Mutations in a minibinder against a bacterial histidine kinase

The target is a bacterial histidine kinase, possibly a single domain of it, with the sequence: MKRDTVNLSGIAASILNDLKQLQPQRSVATHIALDISANGDPNLLRIALENLLRNAWKFTAKHAAPTIEFGTLHEGDKPVYFVSDNGAGFDMTYAGKLFGAFQRMHKPQEFEGTGIGLAIVHRIIQRHGGRIWAEAEPERGATFFFTLT

The starting design is a 70-residue minibinder: MIEFDVSSPFLARRIYRDLRFRFRRFRRRGNRSGVELLEDLFQDFLEQVRAVHGERRYRRYRKRYRRLRR

Here is the predicted structure of the unmutated complex.
Amino acid sequence: MKRDTVNLSGIAASILNDLKQLQPQRSVATHIALDISANGDPNLLRIALENLLRNAWKFTAKHAAPTIEFGTLHEGDKPVYFVSDNGAGFDMTYAGKLFGAFQRMHKPQEFEGTGIGLAIVHRIIQRHGGRIWAEAEPERGATFFFTLT
Amino acid sequence: MIEFDVSSPFLARRIYRDLRFRFRRFRRRGNRSGVELLEDLFQDFLEQVRAVHGERRYRRYRKRYRRLRR
């Protein structure tokens, strides 16, 4: 794994712009905190953000006023990055299984996919020596938090 | 290790197809880190197929995966 200084805000903006271009009829309010950088593999971190932001985009599809946010929190000197949405959310009783493959937090008829995306994110975060976790409530959205150290 | 739900042949096939799609996409884009990540995930998948469905099914998926890698 090759580590470099990675412009996470730039990557997040690029991904959300691509999603908007694929579905220009959707009006999604996006907020990307400025100047978020991290030390990591730029290709792997793009993959992780793609999976998290595509989930946020997908699971806000039925919301009347969808919002997606990418930002940071600090626990002392340690940055915690997050992707947050106000979409369908999920019951936290599934939190322990979130990052296994083919895990579905929603009924298949509501949303498509095999559930591999979060497993991929989990492996990428682990390779960086970090953690990933979530906070969510059904019909109130979800926030995925991660560290890279 | 990532736990794949390969409890049925149907679920195993769907997981394989998703892994294959992602692998091909990363390879087409020249994303070496993505390809290496998927190679690791394919090994986890193959071992779990072997454990749940036995040697014959494992060899079938391994052969498909080897062709994919070419």

All structures and binding effects described here come from computation rather than measurement.

When R22E and V52R are introduced into the binder, the predicted complex is much tighter. In the binder's first helix, Arg22 hydrogen-bonds to target Asn51 and touches Ile120, whereas Glu22 hydrogen-bonds to target Thr114 and lies against Thr114, Ile116 and Ile120. Position 52, in the second helix, has no lasting target contact as either residue. The new fit at position 22 is the likelier cause, although the mutations are not tested separately. Both are carried forward as the running best.

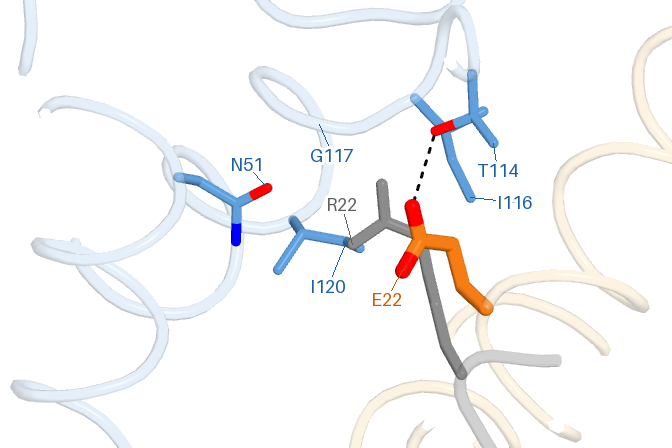
R22E beside target Asn51, Thr114, Ile116 and Ile120, with the old side chain gray, the new one orange and target residues blue. In every panel, a dashed line is a polar contact in that particular model; the description keeps to bonds found in a majority of the models.

Introduce E3P and G34M, and the prediction is an improvement in binding. In the binder's N-terminal loop, Pro3 keeps the backbone hydrogen bond to target Ala101 and the contact with Phe102 that Glu3 makes, and adds Gly100. In the second helix, Gly34 only grazes target Ile47, while Met34 nestles against Leu44, Ile47 and Ile120. Proline may stiffen the loop, and methionine plausibly fills a hydrophobic gap. Both join the running best.

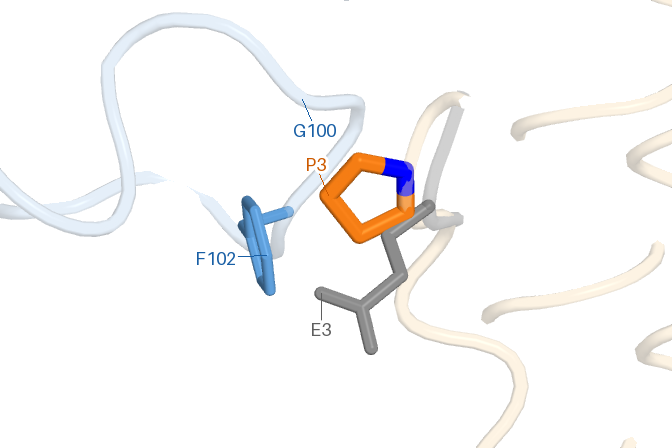
E3P beside target Gly100 and Phe102.

Variant E22Y/F26Y behaves in the prediction as a compromised binder. Both first-helix positions keep their target partners, Ile116 and Ile120 for residue 22 and Ile47 for residue 26, but binder Leu38 loses Ile120. A bulky ring at 22 or a hydroxyl at 26 may fit this nonpolar surface poorly, though the contacts offer little explanation. The running best stands.

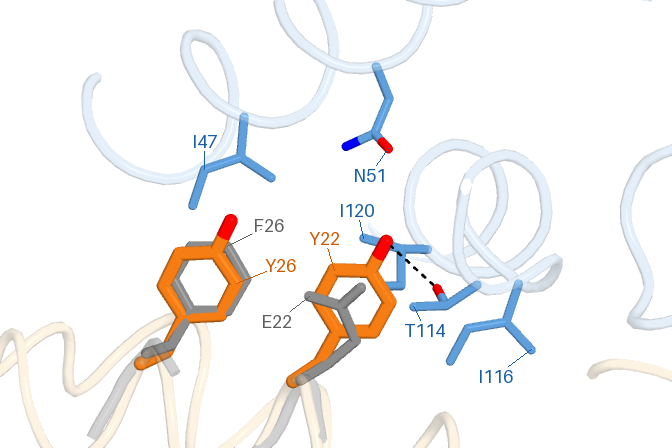
E22Y and F26Y near target Ile47, Ile116 and Ile120.

For the D18Y/D40E variant, we would expect binding to be much weaker than the running best's. Like Asp18, Tyr18 in the first helix touches target Ile116, and it also reaches Phe102. Glu40 in the second helix preserves the salt bridges from Asp40 to target Arg123 and Arg127. Binder Pro3 and Asp5, however, lose Phe102, suggesting that the new ring competes with the loop for it. Neither mutation is kept.

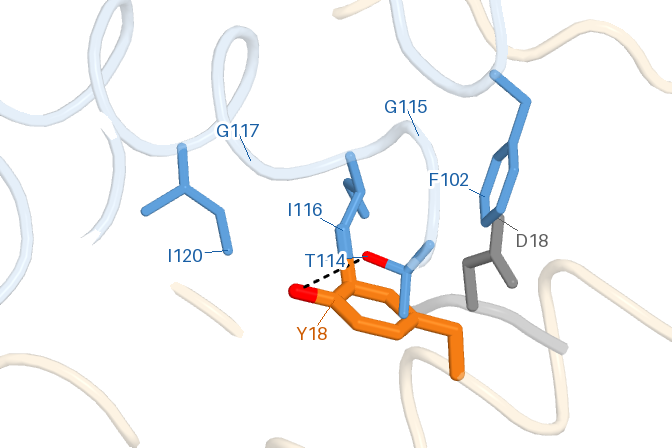
D18Y near target Phe102, Thr114 and Ile116.

It would seem that I2E and F4M leave predicted affinity lower. Binder Ile2 rests on target Ala119, His122 and Arg123, whereas Glu2 merely brushes Gly96, Lys97 and Gly100. Residue 4 trades target Ala101 for Phe102, and binder Pro3 loses its contacts, including the backbone hydrogen bond. Replacing a hydrophobic anchor with a charge probably helps unseat the loop, and the design is dropped.

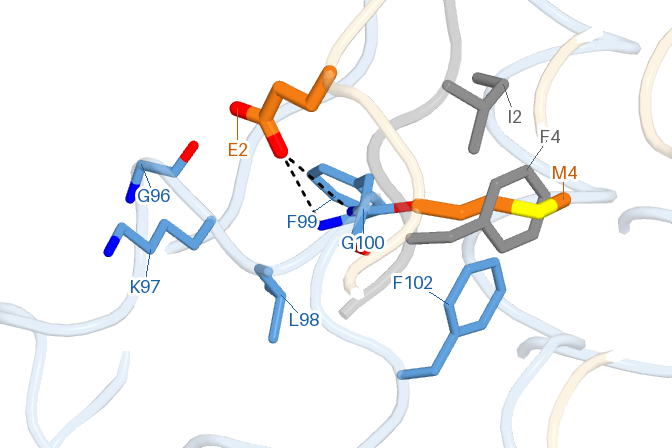
I2E and F4M near target Gly96, Lys97, Gly100 and Phe102, with the old binder laid onto the new pose.

When L37Y and L41M are introduced, the modelled complex is far weaker. In the running best, these second-helix leucines cover a target helix, Leu37 meeting Arg123, Ile124 and Arg127, and Leu41 meeting Ile120 and Arg123. The variant cannot be placed reliably on the target, so its contacts are unknown. Tyrosine may be too large for this space. The leucines stay.

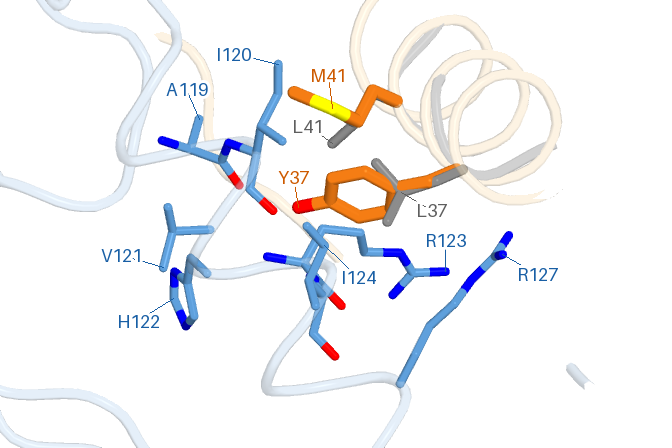
L37Y and L41M near target Ile120, Arg123, Ile124 and Arg127, with the variant laid onto the earlier design's pose.

Introduce P3Y and E22G, and the result is a steep decline in predicted binding. Tyr3 retains the backbone bond to target Ala101 and the Phe102 contact but gives up Gly100. Gly22 has no side chain to replace Glu22 against target Ile116 and Ile120, and binder Leu38 also loses Ile120. Glycine likely leaves a gap and may loosen the helix. Neither mutation is adopted.

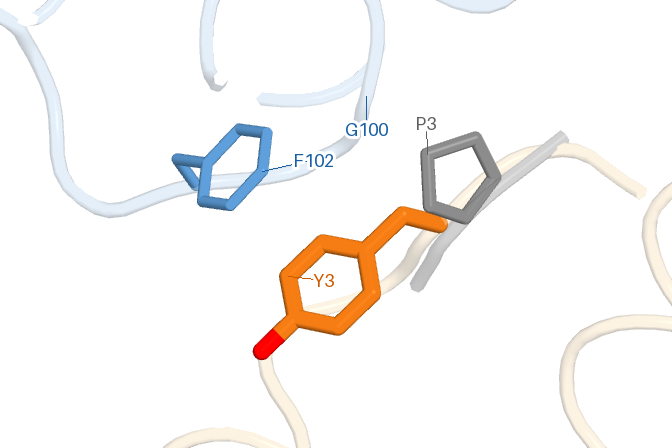
P3Y beside target Gly100 and Phe102.

Variant F4V/E36M is modelled as a severely compromised binder. Val4 touches target Phe102 in place of Phe4's partner, Ala101, and binder Pro3 and Asp5 lose their backbone bonds to Ala101. In the second helix, Met36 only skims target Arg127, with which Glu36 forms a backbone hydrogen bond. Both regions appear to loosen, and the running best is unchanged.

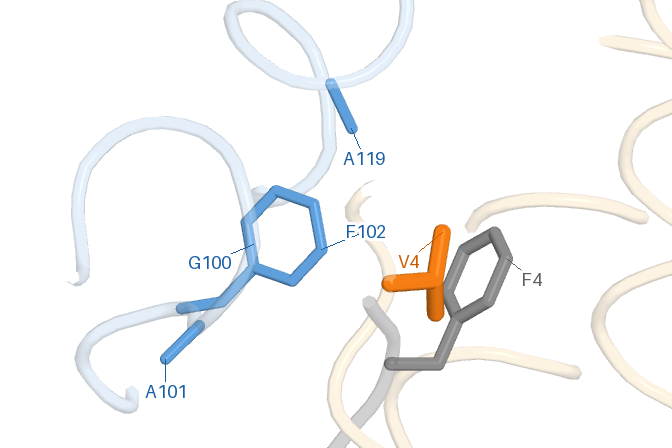
F4V near target Gly100, Ala101, Phe102 and Ala119.

For the F4E/D18Q variant, expected binding is far below the running best's. Gln18 keeps Asp18's contact with target Ile116, but Glu4 leaves Ala101 and scarcely reaches Gln103. The binder shifts, and its Ile2 loses target His122 and Arg123. A carboxylate seems a poor substitute for the ring that may seat the loop. The design is set aside.

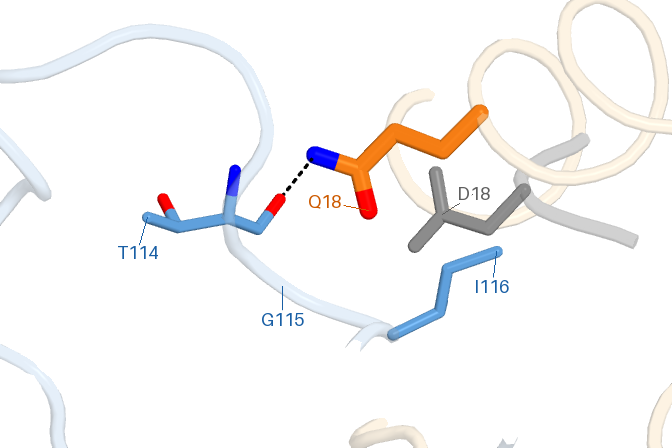
D18Q beside target Thr114, Gly115 and Ile116.

It would seem that I15V and D18S reduce predicted affinity. In the first helix, Ile15 reaches target Ala101, while Val15, one carbon shorter, makes no persistent contact. Ser18 keeps target Ile116 and adds Thr114, and binder Glu36 loses its backbone bond to Arg127. The lost reach at position 15 may contribute. Neither mutation is retained.

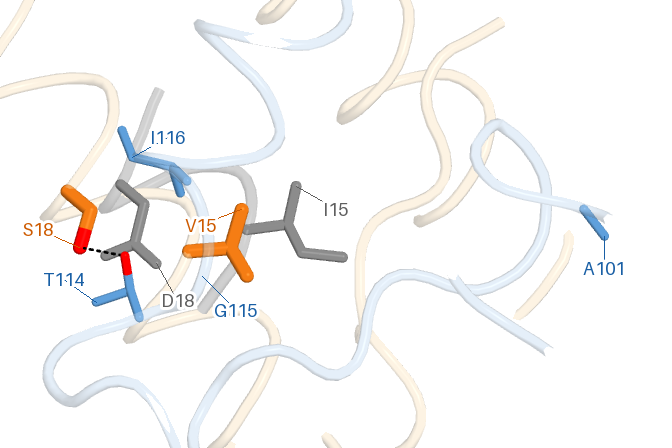
I15V and D18S near target Ala101, Thr114 and Ile116.

When F4V and E36S are introduced, the computed complex is weaker. Val4 hardly touches target Ala101, the pose moves, and binder Asp5 loses Ala101 and Phe102. Ser36 keeps the backbone bond to target Arg127 and adds a further hydrogen bond to it. The decline is smaller than with F4V/E36M, suggesting that a polar residue suits position 36 better than methionine, at least alongside Val4. The running best remains.

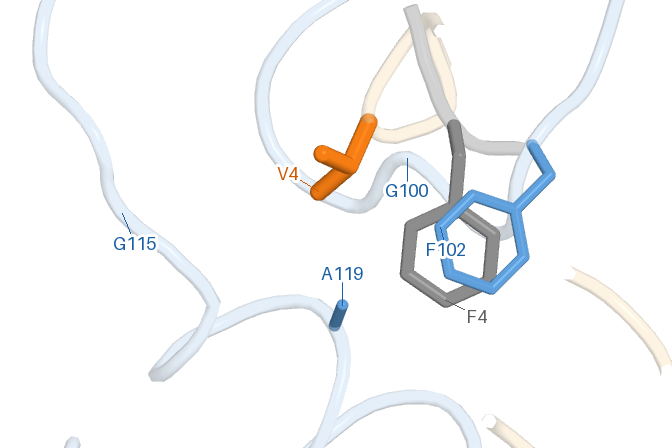
F4V near target Gly100, Phe102 and Ala119, with the old binder laid onto the new pose.

Introduce F4G and D18E, and predicted binding falls sharply. Glu18 still touches target Ile116 and gains a hydrogen bond to its backbone, but Gly4 loses Phe4's hold on Ala101. The binder repositions, its Ile2 losing target Arg123 and its Pro3 losing Gly100 and the bond to Ala101. Removing the ring probably leaves the loop too mobile. The design is discarded.

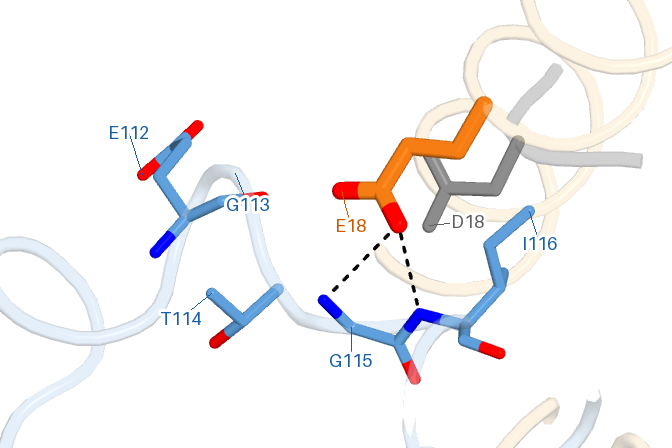
D18E beside target Thr114, Gly115 and Ile116.

Variant D5H/D40G behaves computationally as a poorer binder. Asp5 forms a backbone bond with target Ala101 and touches Phe102, while His5 has no stable contact. Gly40 cannot form Asp40's salt bridges to target Arg123 and Arg127. In the shifted pose, binder Asp44 pairs with Arg123, which apparently does not make up for these losses. Both original aspartates stay.

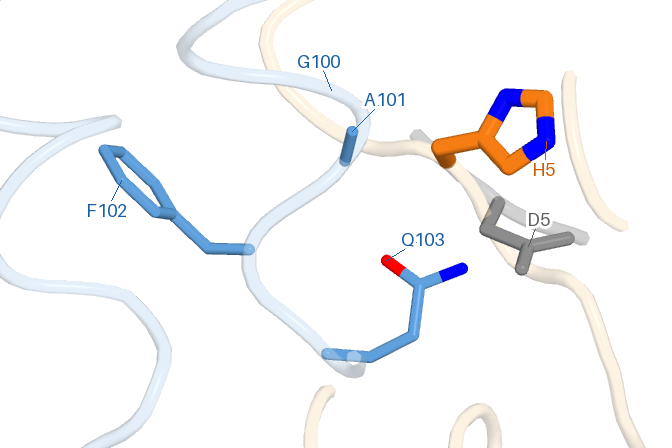
D5H near target Gly100, Ala101, Phe102 and Gln103.

For the F4H/L38I variant, we would expect weaker binding than the running best's. Ile38 in the second helix keeps Leu38's contact with target Ile120, but His4 no longer holds Ala101. The pose changes, and binder Ile2 loses target His122 and Arg123. A smaller, more polar ring seems unable to do phenylalanine's job, and the design is not kept.

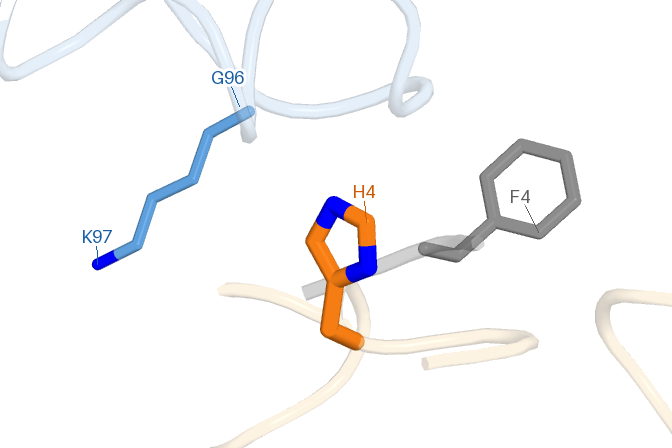
F4H near target Gly96 and Lys97, with the old binder laid onto the new pose.

It would seem that L19R and F26M leave computed affinity much lower. In the running best, Leu19 lies against target Ile116 and Phe26 against Ile47. No dependable binding arrangement emerges for the variant, so the cause is uncertain, but a charged arginine is a plausible mismatch for the nonpolar Ile116. Both mutations are rejected.

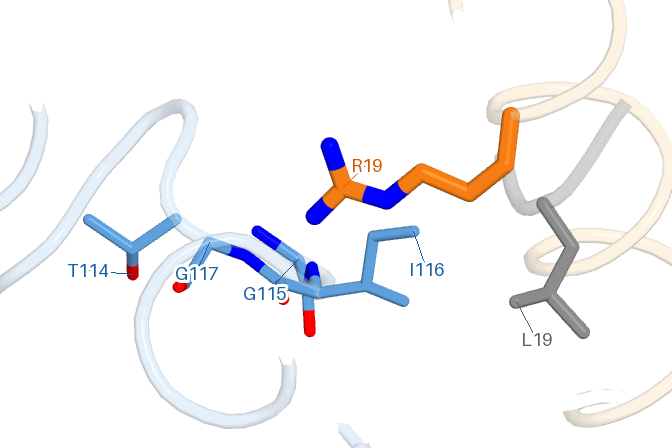
L19R near target Thr114 and Ile116, with the variant laid onto the earlier design's pose.

When D5W and L37E are introduced, the predicted complex is much weaker, and its geometry is uncertain. Tryptophan adds bulk where binder Asp5 meets target Ala101 and Phe102. Glutamate might seem suited to target Arg123 and Arg127, but Leu37 also covers Ile124, where burying a charge would likely be costly. The running best is unaffected.

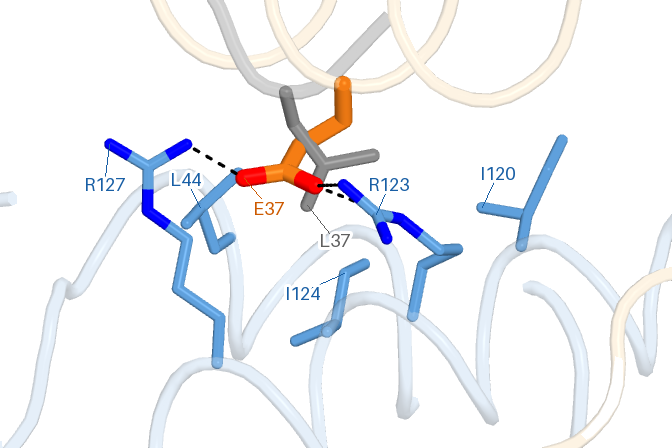
L37E among target Leu44, Ile120, Arg123, Ile124 and Arg127.

Introduce D5E and L37E, and there is again a large predicted decline, with no trustworthy placement on the target. This time the change at position 5, beside target Ala101 and Phe102, is conservative. That points toward the shared L37E and the loss of leucine against target Ile124, although L37E is never tested alone. Neither mutation is carried forward.

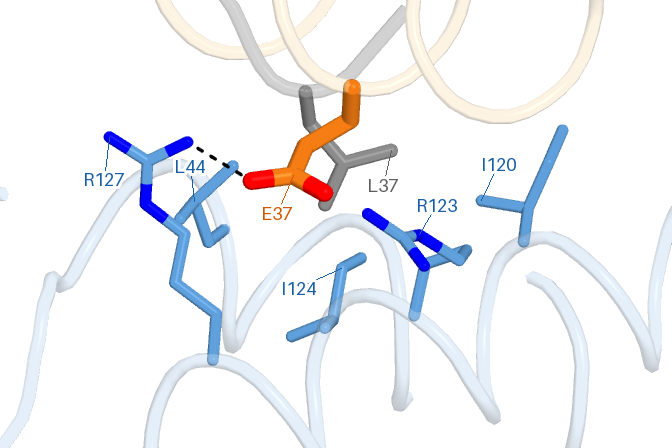
L37E near target Ile120, Arg123, Ile124 and Arg127.

Variant P3Y/F4V is predicted to be a greatly compromised binder. Tyr3 touches target Lys97 and Gly100 but lacks Pro3's Phe102 contact and backbone bond to Ala101. Val4 still meets Ala101, yet the pose slips and binder Asp5 loses its own backbone bond there. The loop appears to fall out of register, and the design is dropped.

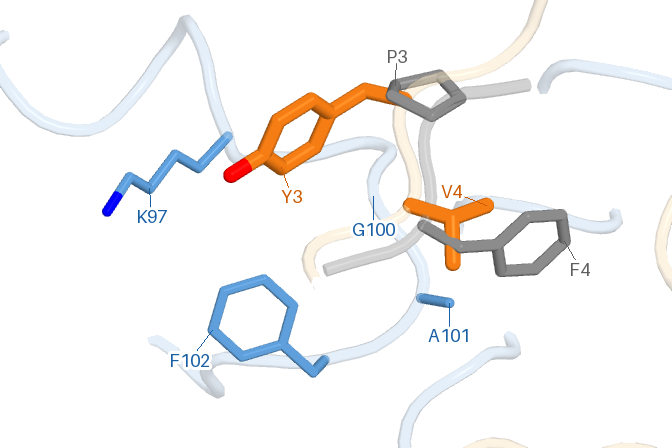
P3Y and F4V near target Lys97, Gly100, Ala101 and Phe102.

The best design overall carries E3P, R22E, G34M and V52R. It has a confidently modelled interface and is predicted to bind much better than the start. Its sequence is: MIPFDVSSPFLARRIYRDLRFEFRRFRRRGNRSMVELLEDLFQDFLEQVRARHGERRYRRYRKRYRRLRR

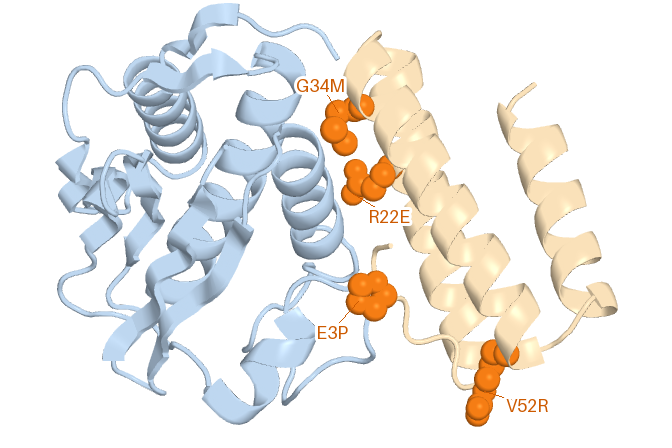
The whole final complex, with the target pale blue, the binder pale orange and side chains that differ from the start as orange spheres.

Because mutations are made in pairs, preferences at single positions remain inferences. The predictions favor a binder loop with hydrophobic Ile2 against target Ala119, His122 and Arg123, Phe4 against Ala101, and Pro3 and Asp5 hydrogen-bonding to the Ala101 backbone. In the helices, they favor nonpolar Ile15, Leu19, Phe26, Met34, Leu37, Leu38 and Leu41 over target Leu44, Ile47, Ala101, Ile116, Ile120 and Ile124. They also favor acidic binder residues at 18 and 22 beside target Ile116, a polar residue at 36 beside Arg127, and Asp40 paired with Arg123 and Arg127. They disfavor designs that replace binder Phe4, put charge at 2, 19 or 37, place tyrosine at 3, 18, 22 or 37, or trim 22 or 40 to glycine.